Side-chain swaps in a nanobody against a DUF6673 protein

The target is a DUF6673 domain-containing protein from Eubacteriales, possibly just one domain of it.

Target sequence: MSMLKICGQELELDLFDADTMEIYEKSLNKVVERSKESAKHTELSNAEGIRETCGIMKDFFDEVFGDGTAEKLFKGKNNLAICMDAFGIVSSEAGKMKGQVNAITNKYNLNRAQRRQEGKKNKHGKNGAVVTPTGNASGRDNS

Starting nanobody: QVQLQESGGGLVQPGGSLRLSCAASGTFSWLFFAGWYRQAPGKERELVASIFIGGSIEYAESVEGRFTISRDNVKNTLYLQMNSLKPEDTAMYYCRDIFLLSWGQGTQVTVSS

Predicted complex (target, then binder):
């Protein structure tokens, strides 16, 4: 779980929680889908583009953090720099949490392997999933 | 403000390959949603390929299977690998940060015998 400081507000994000991760992923996909249409607009005025992008970001924040969040963060304004900075903070913390999940998973897998090895006095690798010679036919087959 | 600099354009024969690069620098240079556009003489600027930071990619139908967009998140650089180039691919190619409404200066790609 991380507490994010965005626009003077504290927001809780816990992507270790499956329900929160699901909401985050679905909301991000909506950002992607709405942005695909926006990408086709090469002739929008700057003001129209800013409103469009800020609207996408505001909806993202309300879906992930709850109704009313975007109003607290952005105070009804469509400021591109503020909206994008807020989205950047969330995206950066999501990346860190995914790295932390991977690090925890690797630690537990290594520890479990060590306990199995220490718990057995027999040679265990002879009959099971022992290391085999790499069966990699050398990559030079096509060169 | 994000600043975008394209490179890698040039003259190439039909069937050839080029790799375009777009380096992002300055404030907000993350390239969360960015893409390559092209403009041939007398035509509207059109989306060629786009990539979202989460990995979602879209290609124009005319380039799918021949072009590959990718990104380097450490260098904040966007790439377009263009293979099997055709004369109709001749255009000025532009990098765009779509969310920040920012365009690069463009790099010319010319496919000609």
């Amino acid at each position: 779980m991380s507490m994010l400081k965005i626009c003077g507000q504290e927001l809780e994000l816990d992507l270790f929680d499956a329900d929160t991760m699901e909401i985050y992923e679905k909301s991000l996909n909506k950002v992607v889908e709405r942005s695909k249409e926006s990408a086709k607009h090469t002739e929008l005025s700057n003001a129209e583009g800013i409103r469009e992008t800020c609207g996408i970001m505001k909806d993202f924040f309300d879906e992930v953090f709850g109704d009313g969040t975007a109003e607290k963060l952005f105070k009804g304004k469509n400021n591109l720099a503020i909206c994008m900075d807020a989205f950047g903070i969330v995206s950066s913390e999501a990346g860190k949490m995914k790295g932390q999940v991977n690090a925890i998973t690797n630690k537990y897998n290594l520890n479990r392997a060590q306990r199995r090895q220490e718990g057995k006095k027999n040679k265990h690798g002879k009959n099971g999933a022992v290391v085999t010679p790499t069966g990699n036919a050398s990559g030079r087959d096509n060169s | 403000q994000v600043q975008l600099q394209e490179s890698g354009g040039g003259l190439v024969q039909p069937g050839g390959s080029l790799r375009l690069s777009c380096a992002a620098s300055g404030t907000f240079s993350w390239l969360f949603f960015a893409g390559w556009y092209r403009q041939a003489p007398g035509k509207e600027r059109e989306l060629v390929a786009s990539i979202f930071i989460g990995g979602s990619i879209e290609y124009a139908e005319s380039v799918e299977g021949r072009f590959t967009i990718s990104r380097d998140n450490v260098k904040n650089t966007l790439y377009l690998q263009m293979n099997s180039l055709k004369p109709e691919d001749t255009a000025m190619y532009y990098c765009r940060d779509i969310f920040l409404l920012s365009w690069g200066q463009g790099t010319q790609v010319t496919v000609s015998s």

Every structure and binding outcome here is a computed prediction, and nothing was measured.

The first mutant makes two swaps in the nanobody (numbered sequentially), F32T in CDR1 and F52Y in CDR2. F32 rests on the target's M84 and G88, and F52 on its L28, V31 and V32. With both swaps, the modelled complex seems more loosely bound than the starting design, our baseline. No reliable pose emerges. Each swap adds polarity against a nonpolar surface, so either could be responsible.

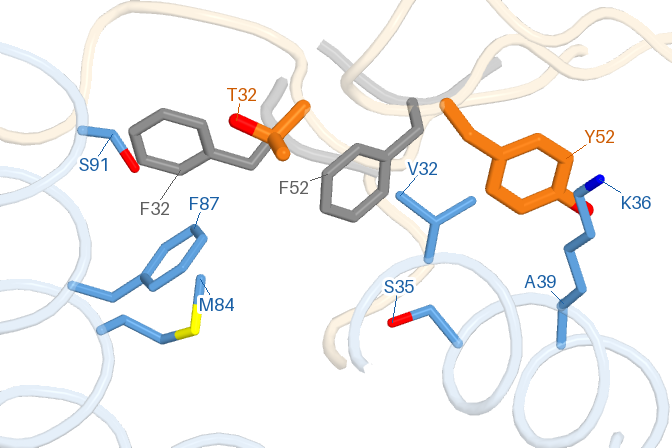
F52Y and F32T near target V32, M84 and F87, with old side chains in gray, new ones in orange and target residues in blue. In every panel, a dashed line is a polar contact in that particular model; a bond that most other predictions lack is treated as absent in the text.

W30G removes a CDR1 side chain that only grazes the target's D85. Here the swap lowers predicted binding, and the nanobody's placement becomes uncertain. So faint a contact explains little, though glycine may make the loop too flexible.

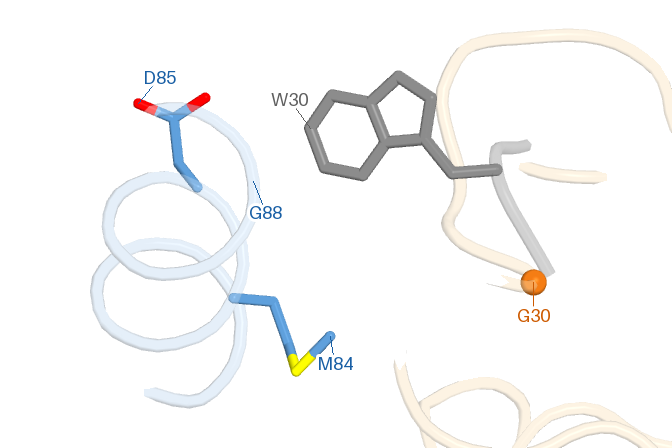
W30G overlaid on the baseline pose, beside target M84, D85 and G88.

R96Y replaces a CDR3 arginine that brushes the target's A39 and H41. Following the swap, predicted binding is reduced, with no dependable pose. Arginine may offer a reach or polarity that tyrosine cannot match.

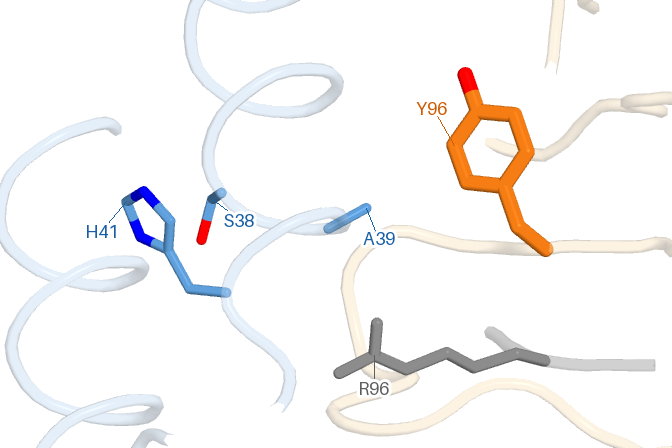
R96Y beside target S38, A39 and H41.

F52V and R96S shrink two of those same side chains, the ring against target L28, V31 and V32 and the arginine near target A39 and H41. With this pair, the complex is predicted to be looser. The model finds no convincing arrangement, and the two effects cannot be separated.

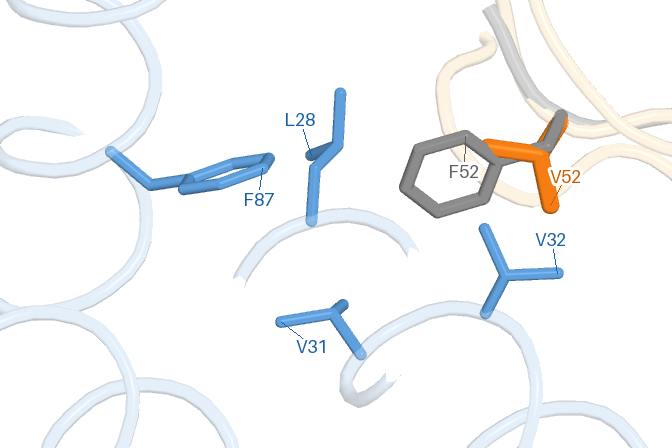
F52V overlaid on the baseline pose, with target L28, V31, V32 and F87.

F28M and F33L change two CDR1 rings. F28 sits on the target's A81, and F33 lies along its S35, K36 and A39. Here the swaps lower computed binding and leave the pose unresolved. Both replacements are hydrophobic, which suggests that shape also matters at one or both sites.

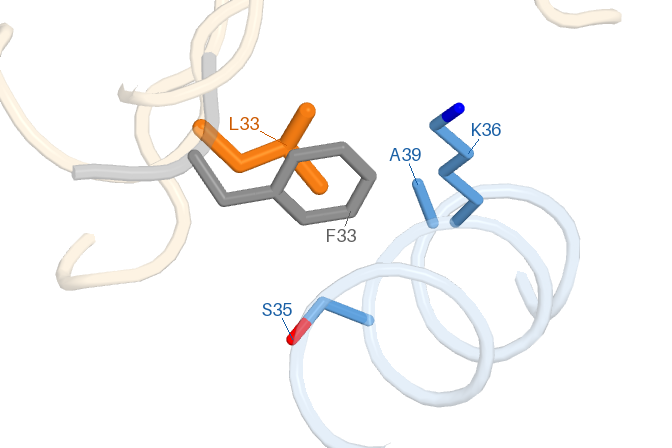
F33L beside target S35, K36 and A39.

F99W and L101N both fall in CDR3. F99 nestles among the target's S35, T53, M57 and M84, while L101 touches its G49 and I50. Following these swaps, predicted binding is greatly enhanced, and this mutant becomes the baseline.

W99 keeps the contacts with target T53, M57 and M84 and adds V31 and F87. It also hydrogen-bonds to target S35 and, through its backbone, to T53. N101 hydrogen-bonds to the backbone of target L44, and the nanobody's E44 no longer sits near the target's like-charged E43. The larger ring probably fills the hydrophobic pocket better while the amide secures a target loop, but neither swap can take sole credit.

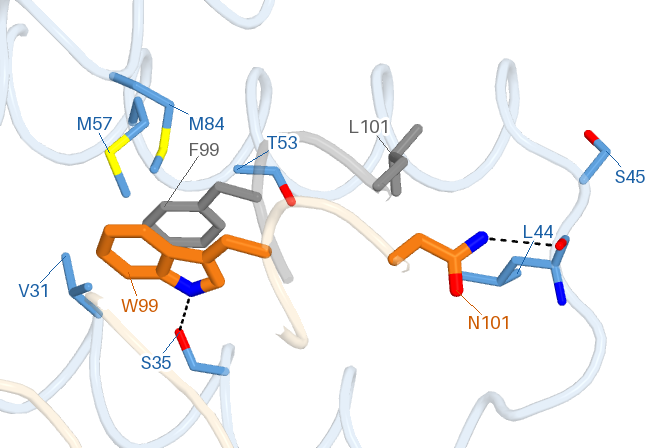
F99W and L101N among target V31, S35, L44, T53, M57 and M84.

In the new baseline, the nanobody's R96 hydrogen-bonds to the backbone of target A39 and H41. R96L puts a leucine there. With this swap, the modelled complex seems far more loosely bound and has no trustworthy pose. Leucine's side chain cannot donate hydrogen bonds, which is the likely problem.

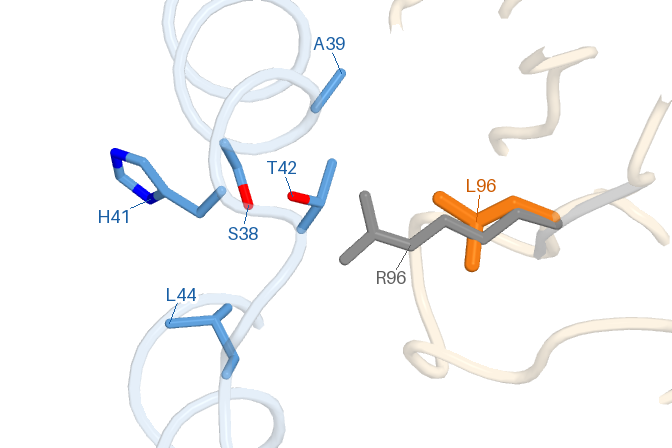
R96L overlaid on the baseline pose, near target S38, A39 and H41.

L100F enlarges a CDR3 residue that leans on the target's L80 and M84. Here the swap sharply lowers predicted binding. F100 touches the same two residues, and the nanobody's N101 even gains a hydrogen bond to the backbone of target S45. The contacts do not account for the drop.

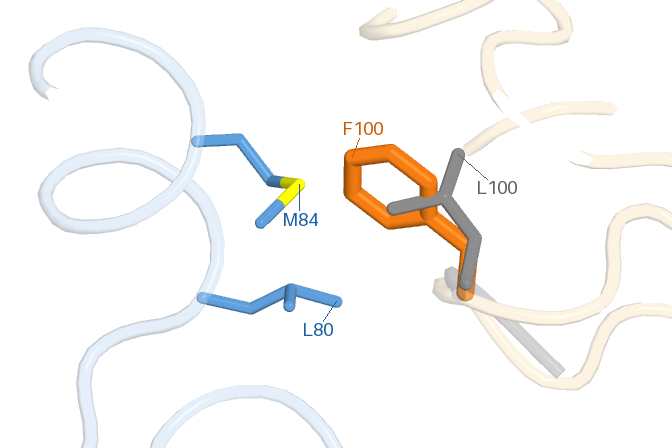
L100F against target L80 and M84.

S56N alters a CDR2 serine that only skims the target's V32 and K36. Following the swap, computed binding is greatly reduced. N56 presses on target V32 and the pose shifts, so the larger polar group may be nudging the nanobody out of place.

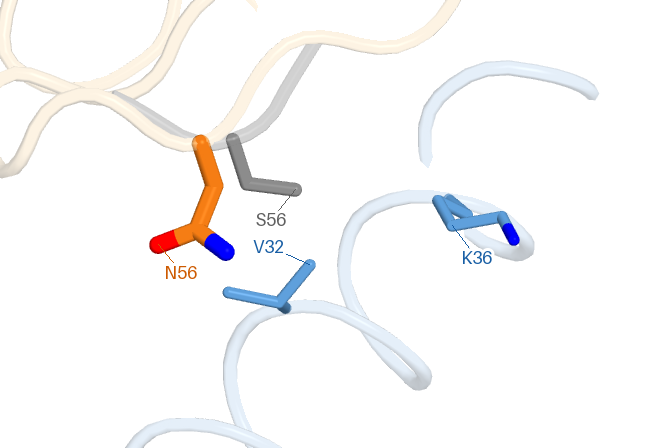
S56N beside target V32 and K36.

I98V trims one carbon from a CDR3 residue resting on the target's A39. With this swap, the modelled complex seems more tightly bound, and the mutant takes over as the baseline. V98 touches both S38 and A39 on the target, and the nanobody's S56 gains a hydrogen bond to target K36. A shorter side chain plausibly lets this helix sit closer.

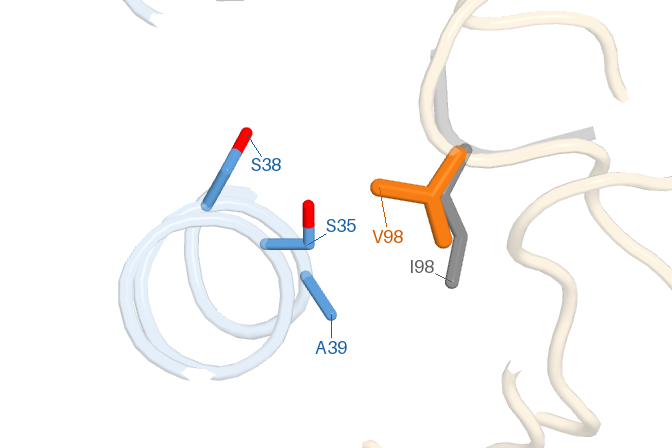
I98V beside target S35, S38 and A39.

R96Y returns, now alongside V98Y. R96 bonds to the backbone of target A39 and H41, and V98 touches target S38 and A39. Here the pair lowers predicted binding by a wide margin, with no clear pose. Losing the arginine's bonds and crowding the helix are both possible causes.

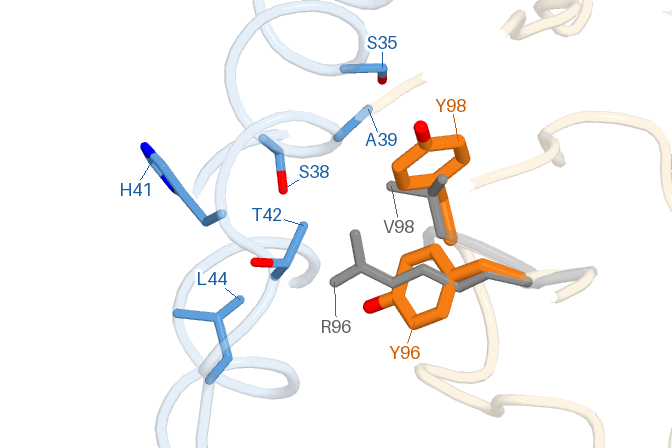
V98Y and R96Y overlaid on the baseline pose, near target S35, S38, A39 and H41.

F32D and S56G come next. At this stage the nanobody's F32 just brushes target M84, and its S56 hydrogen-bonds to target K36. Following the swaps, predicted binding is much reduced. Neither new residue holds a steady contact, and the pose moves. The nanobody's F52 slides from target V32 to K36, its F33 loses target K36, and its V98 loses target S38. A new salt bridge from its E58 to target K36 apparently cannot compensate.

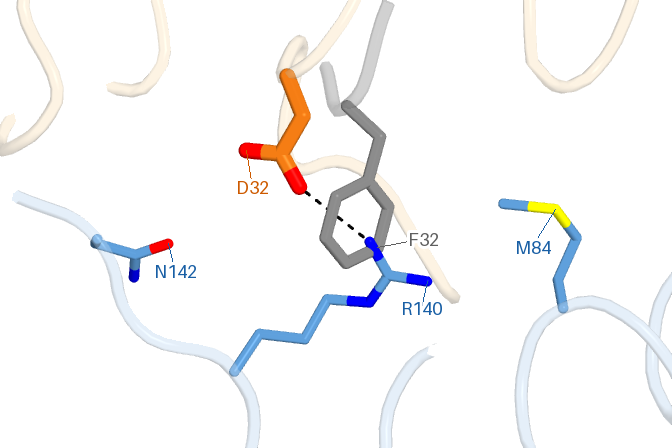
F32D with target M84, R140 and N142.

F33S and V98T change the ring lying on target S35 and K36 and the valine on target S38 and A39. With both, the complex is predicted to be far looser, and no credible pose appears. This helix face may prefer nonpolar partners to hydroxyls, though neither swap is tested alone.

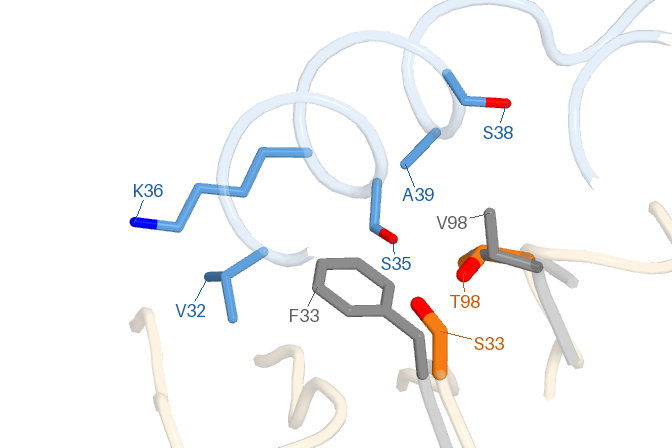
V98T and F33S near target S35, K36, S38 and A39.

F33V changes only that ring on target S35 and K36. Here the swap raises predicted binding, and it is carried into the baseline. V33 touches just target S35, and the pose shifts. The nanobody's W30 now reaches target G88, its L47 reaches A39 and its F52 reaches S35, although its S56 loses the bond to target K36. A compact nonpolar residue seems to let its neighbors settle onto the target.

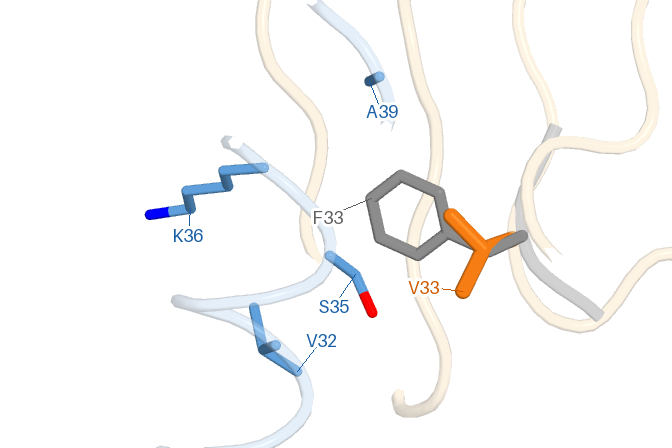
F33V beside target V32, S35, K36 and A39.

F28D replaces a CDR1 ring that now covers the target's A81, M84 and D85. Following the swap, computed binding is steeply reduced. D28 finds no lasting contact. The nanobody's F32 also loses target S91, and its R96 loses a bond to the backbone of target S38. Lost hydrophobic packing is the likely cause, perhaps worsened by repulsion from target D85.

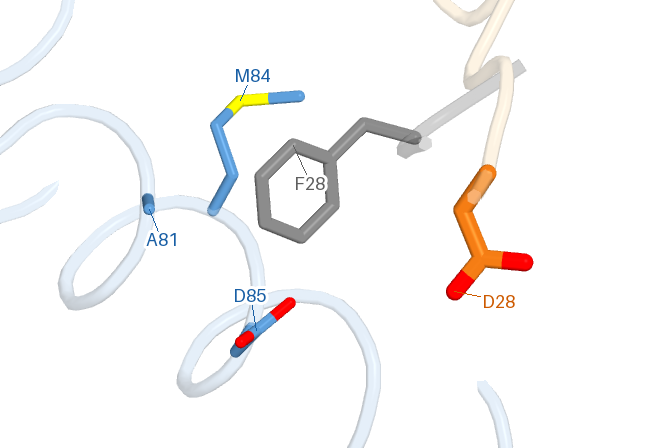
F28D near target A81, M84 and D85.

F32N and W99F are made together. F32 now lies on target F87 and S91, and W99 occupies the pocket lined by target V31, T53, M57, M84 and F87. With these swaps, the modelled complex seems much more loosely bound. N32 only grazes target F87, while F99 stays in the pocket but loses F87 and the hydrogen bond to target S35. The nanobody's F28 and W30 lose contacts too. Both swaps uncover target F87, so they may share the blame.

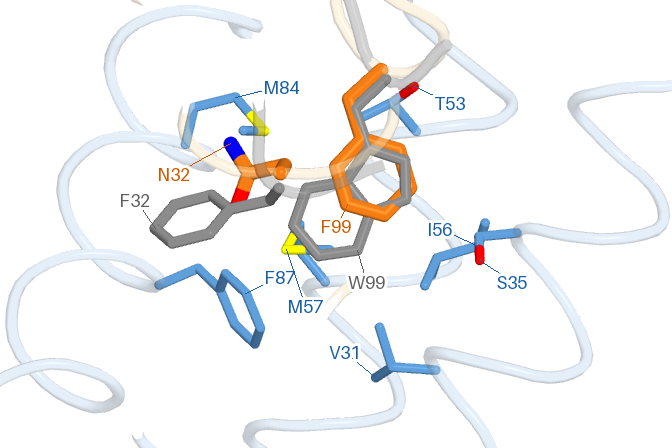
W99F and F32N among target V31, S35, T53, M57, M84 and F87.

F28K puts a positive charge in place of the ring on target A81, M84 and D85. Here the swap strongly lowers predicted binding. K28 forms no stable contact, even with the acidic D85. The nanobody's W30 loses target M84 and G88 and its F32 loses target S91, despite new contacts from its Y37 and I53. Since both charges fare badly, the ring's packing is probably what counts.

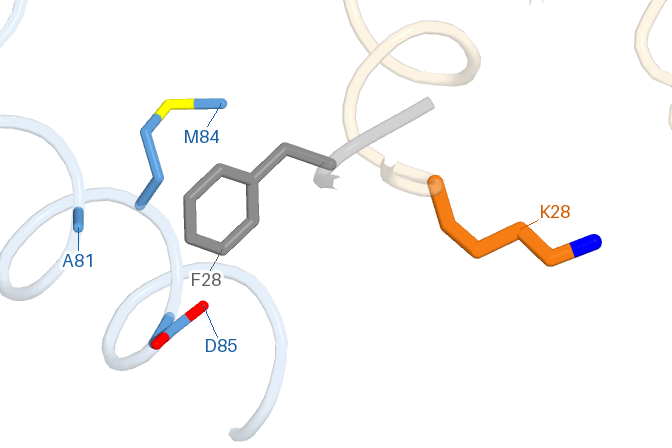
F28K near target A81, M84 and D85.

N101D changes the amide that hydrogen-bonds to the backbone of target L44. Following the swap, predicted binding is greatly reduced, and the pose is no longer well defined. Aspartate is about the same size, but it adds a charge and cannot donate a side-chain hydrogen bond, and either could upset this contact.

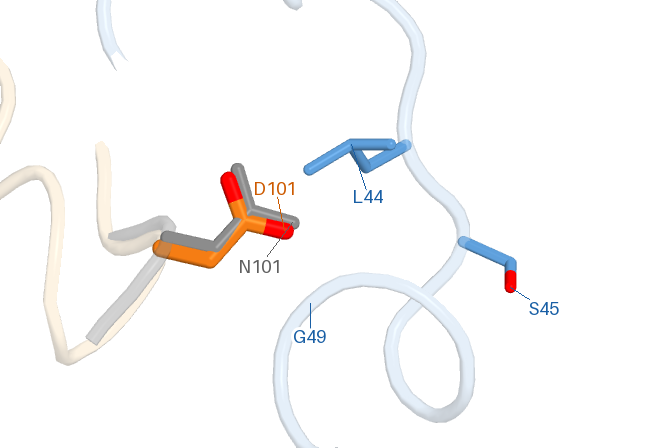
N101D overlaid on the baseline pose, near target L44, S45 and G49.

The best design overall carries F33V, I98V, F99W and L101N. It is predicted to bind far better than the starting nanobody, with a confidently modelled interface.

Final nanobody: QVQLQESGGGLVQPGGSLRLSCAASGTFSWLFVAGWYRQAPGKERELVASIFIGGSIEYAESVEGRFTISRDNVKNTLYLQMNSLKPEDTAMYYCRDVWLNSWGQGTQVTVSS

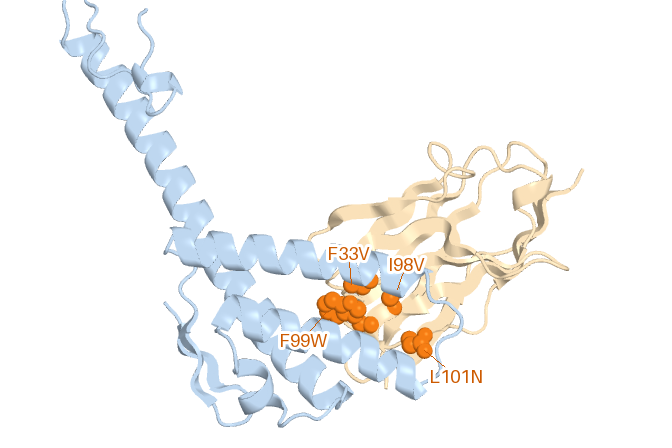
The final complex, with the target in pale blue, the nanobody in pale orange and the changed side chains as orange spheres.

For this target, the predictions favor a large aromatic residue at nanobody position 99, where tryptophan fills the pocket of target V31, T53, M57, M84 and F87 and bonds to S35. Around it, they favor keeping the nanobody's F28, W30, F32 and L100 over the target surface from L80 to S91, and its F52 against target V32, S35 and K36. Small nonpolar valines suit nanobody positions 33 and 98, which face the target helix at S35, S38 and A39. The preferred polar anchors are the nanobody's R96, bonding to the backbone of target S38, A39 and H41, and a neutral N101, bonding to the backbone of target L44.

The predictions argue against either charge at nanobody position 28, glycine at 30, phenylalanine at 100, asparagine at 56, aspartate at 101 and replacing R96. Polar residues at nanobody positions 32, 33 and 98 also look unpromising, though they appear only in double mutants.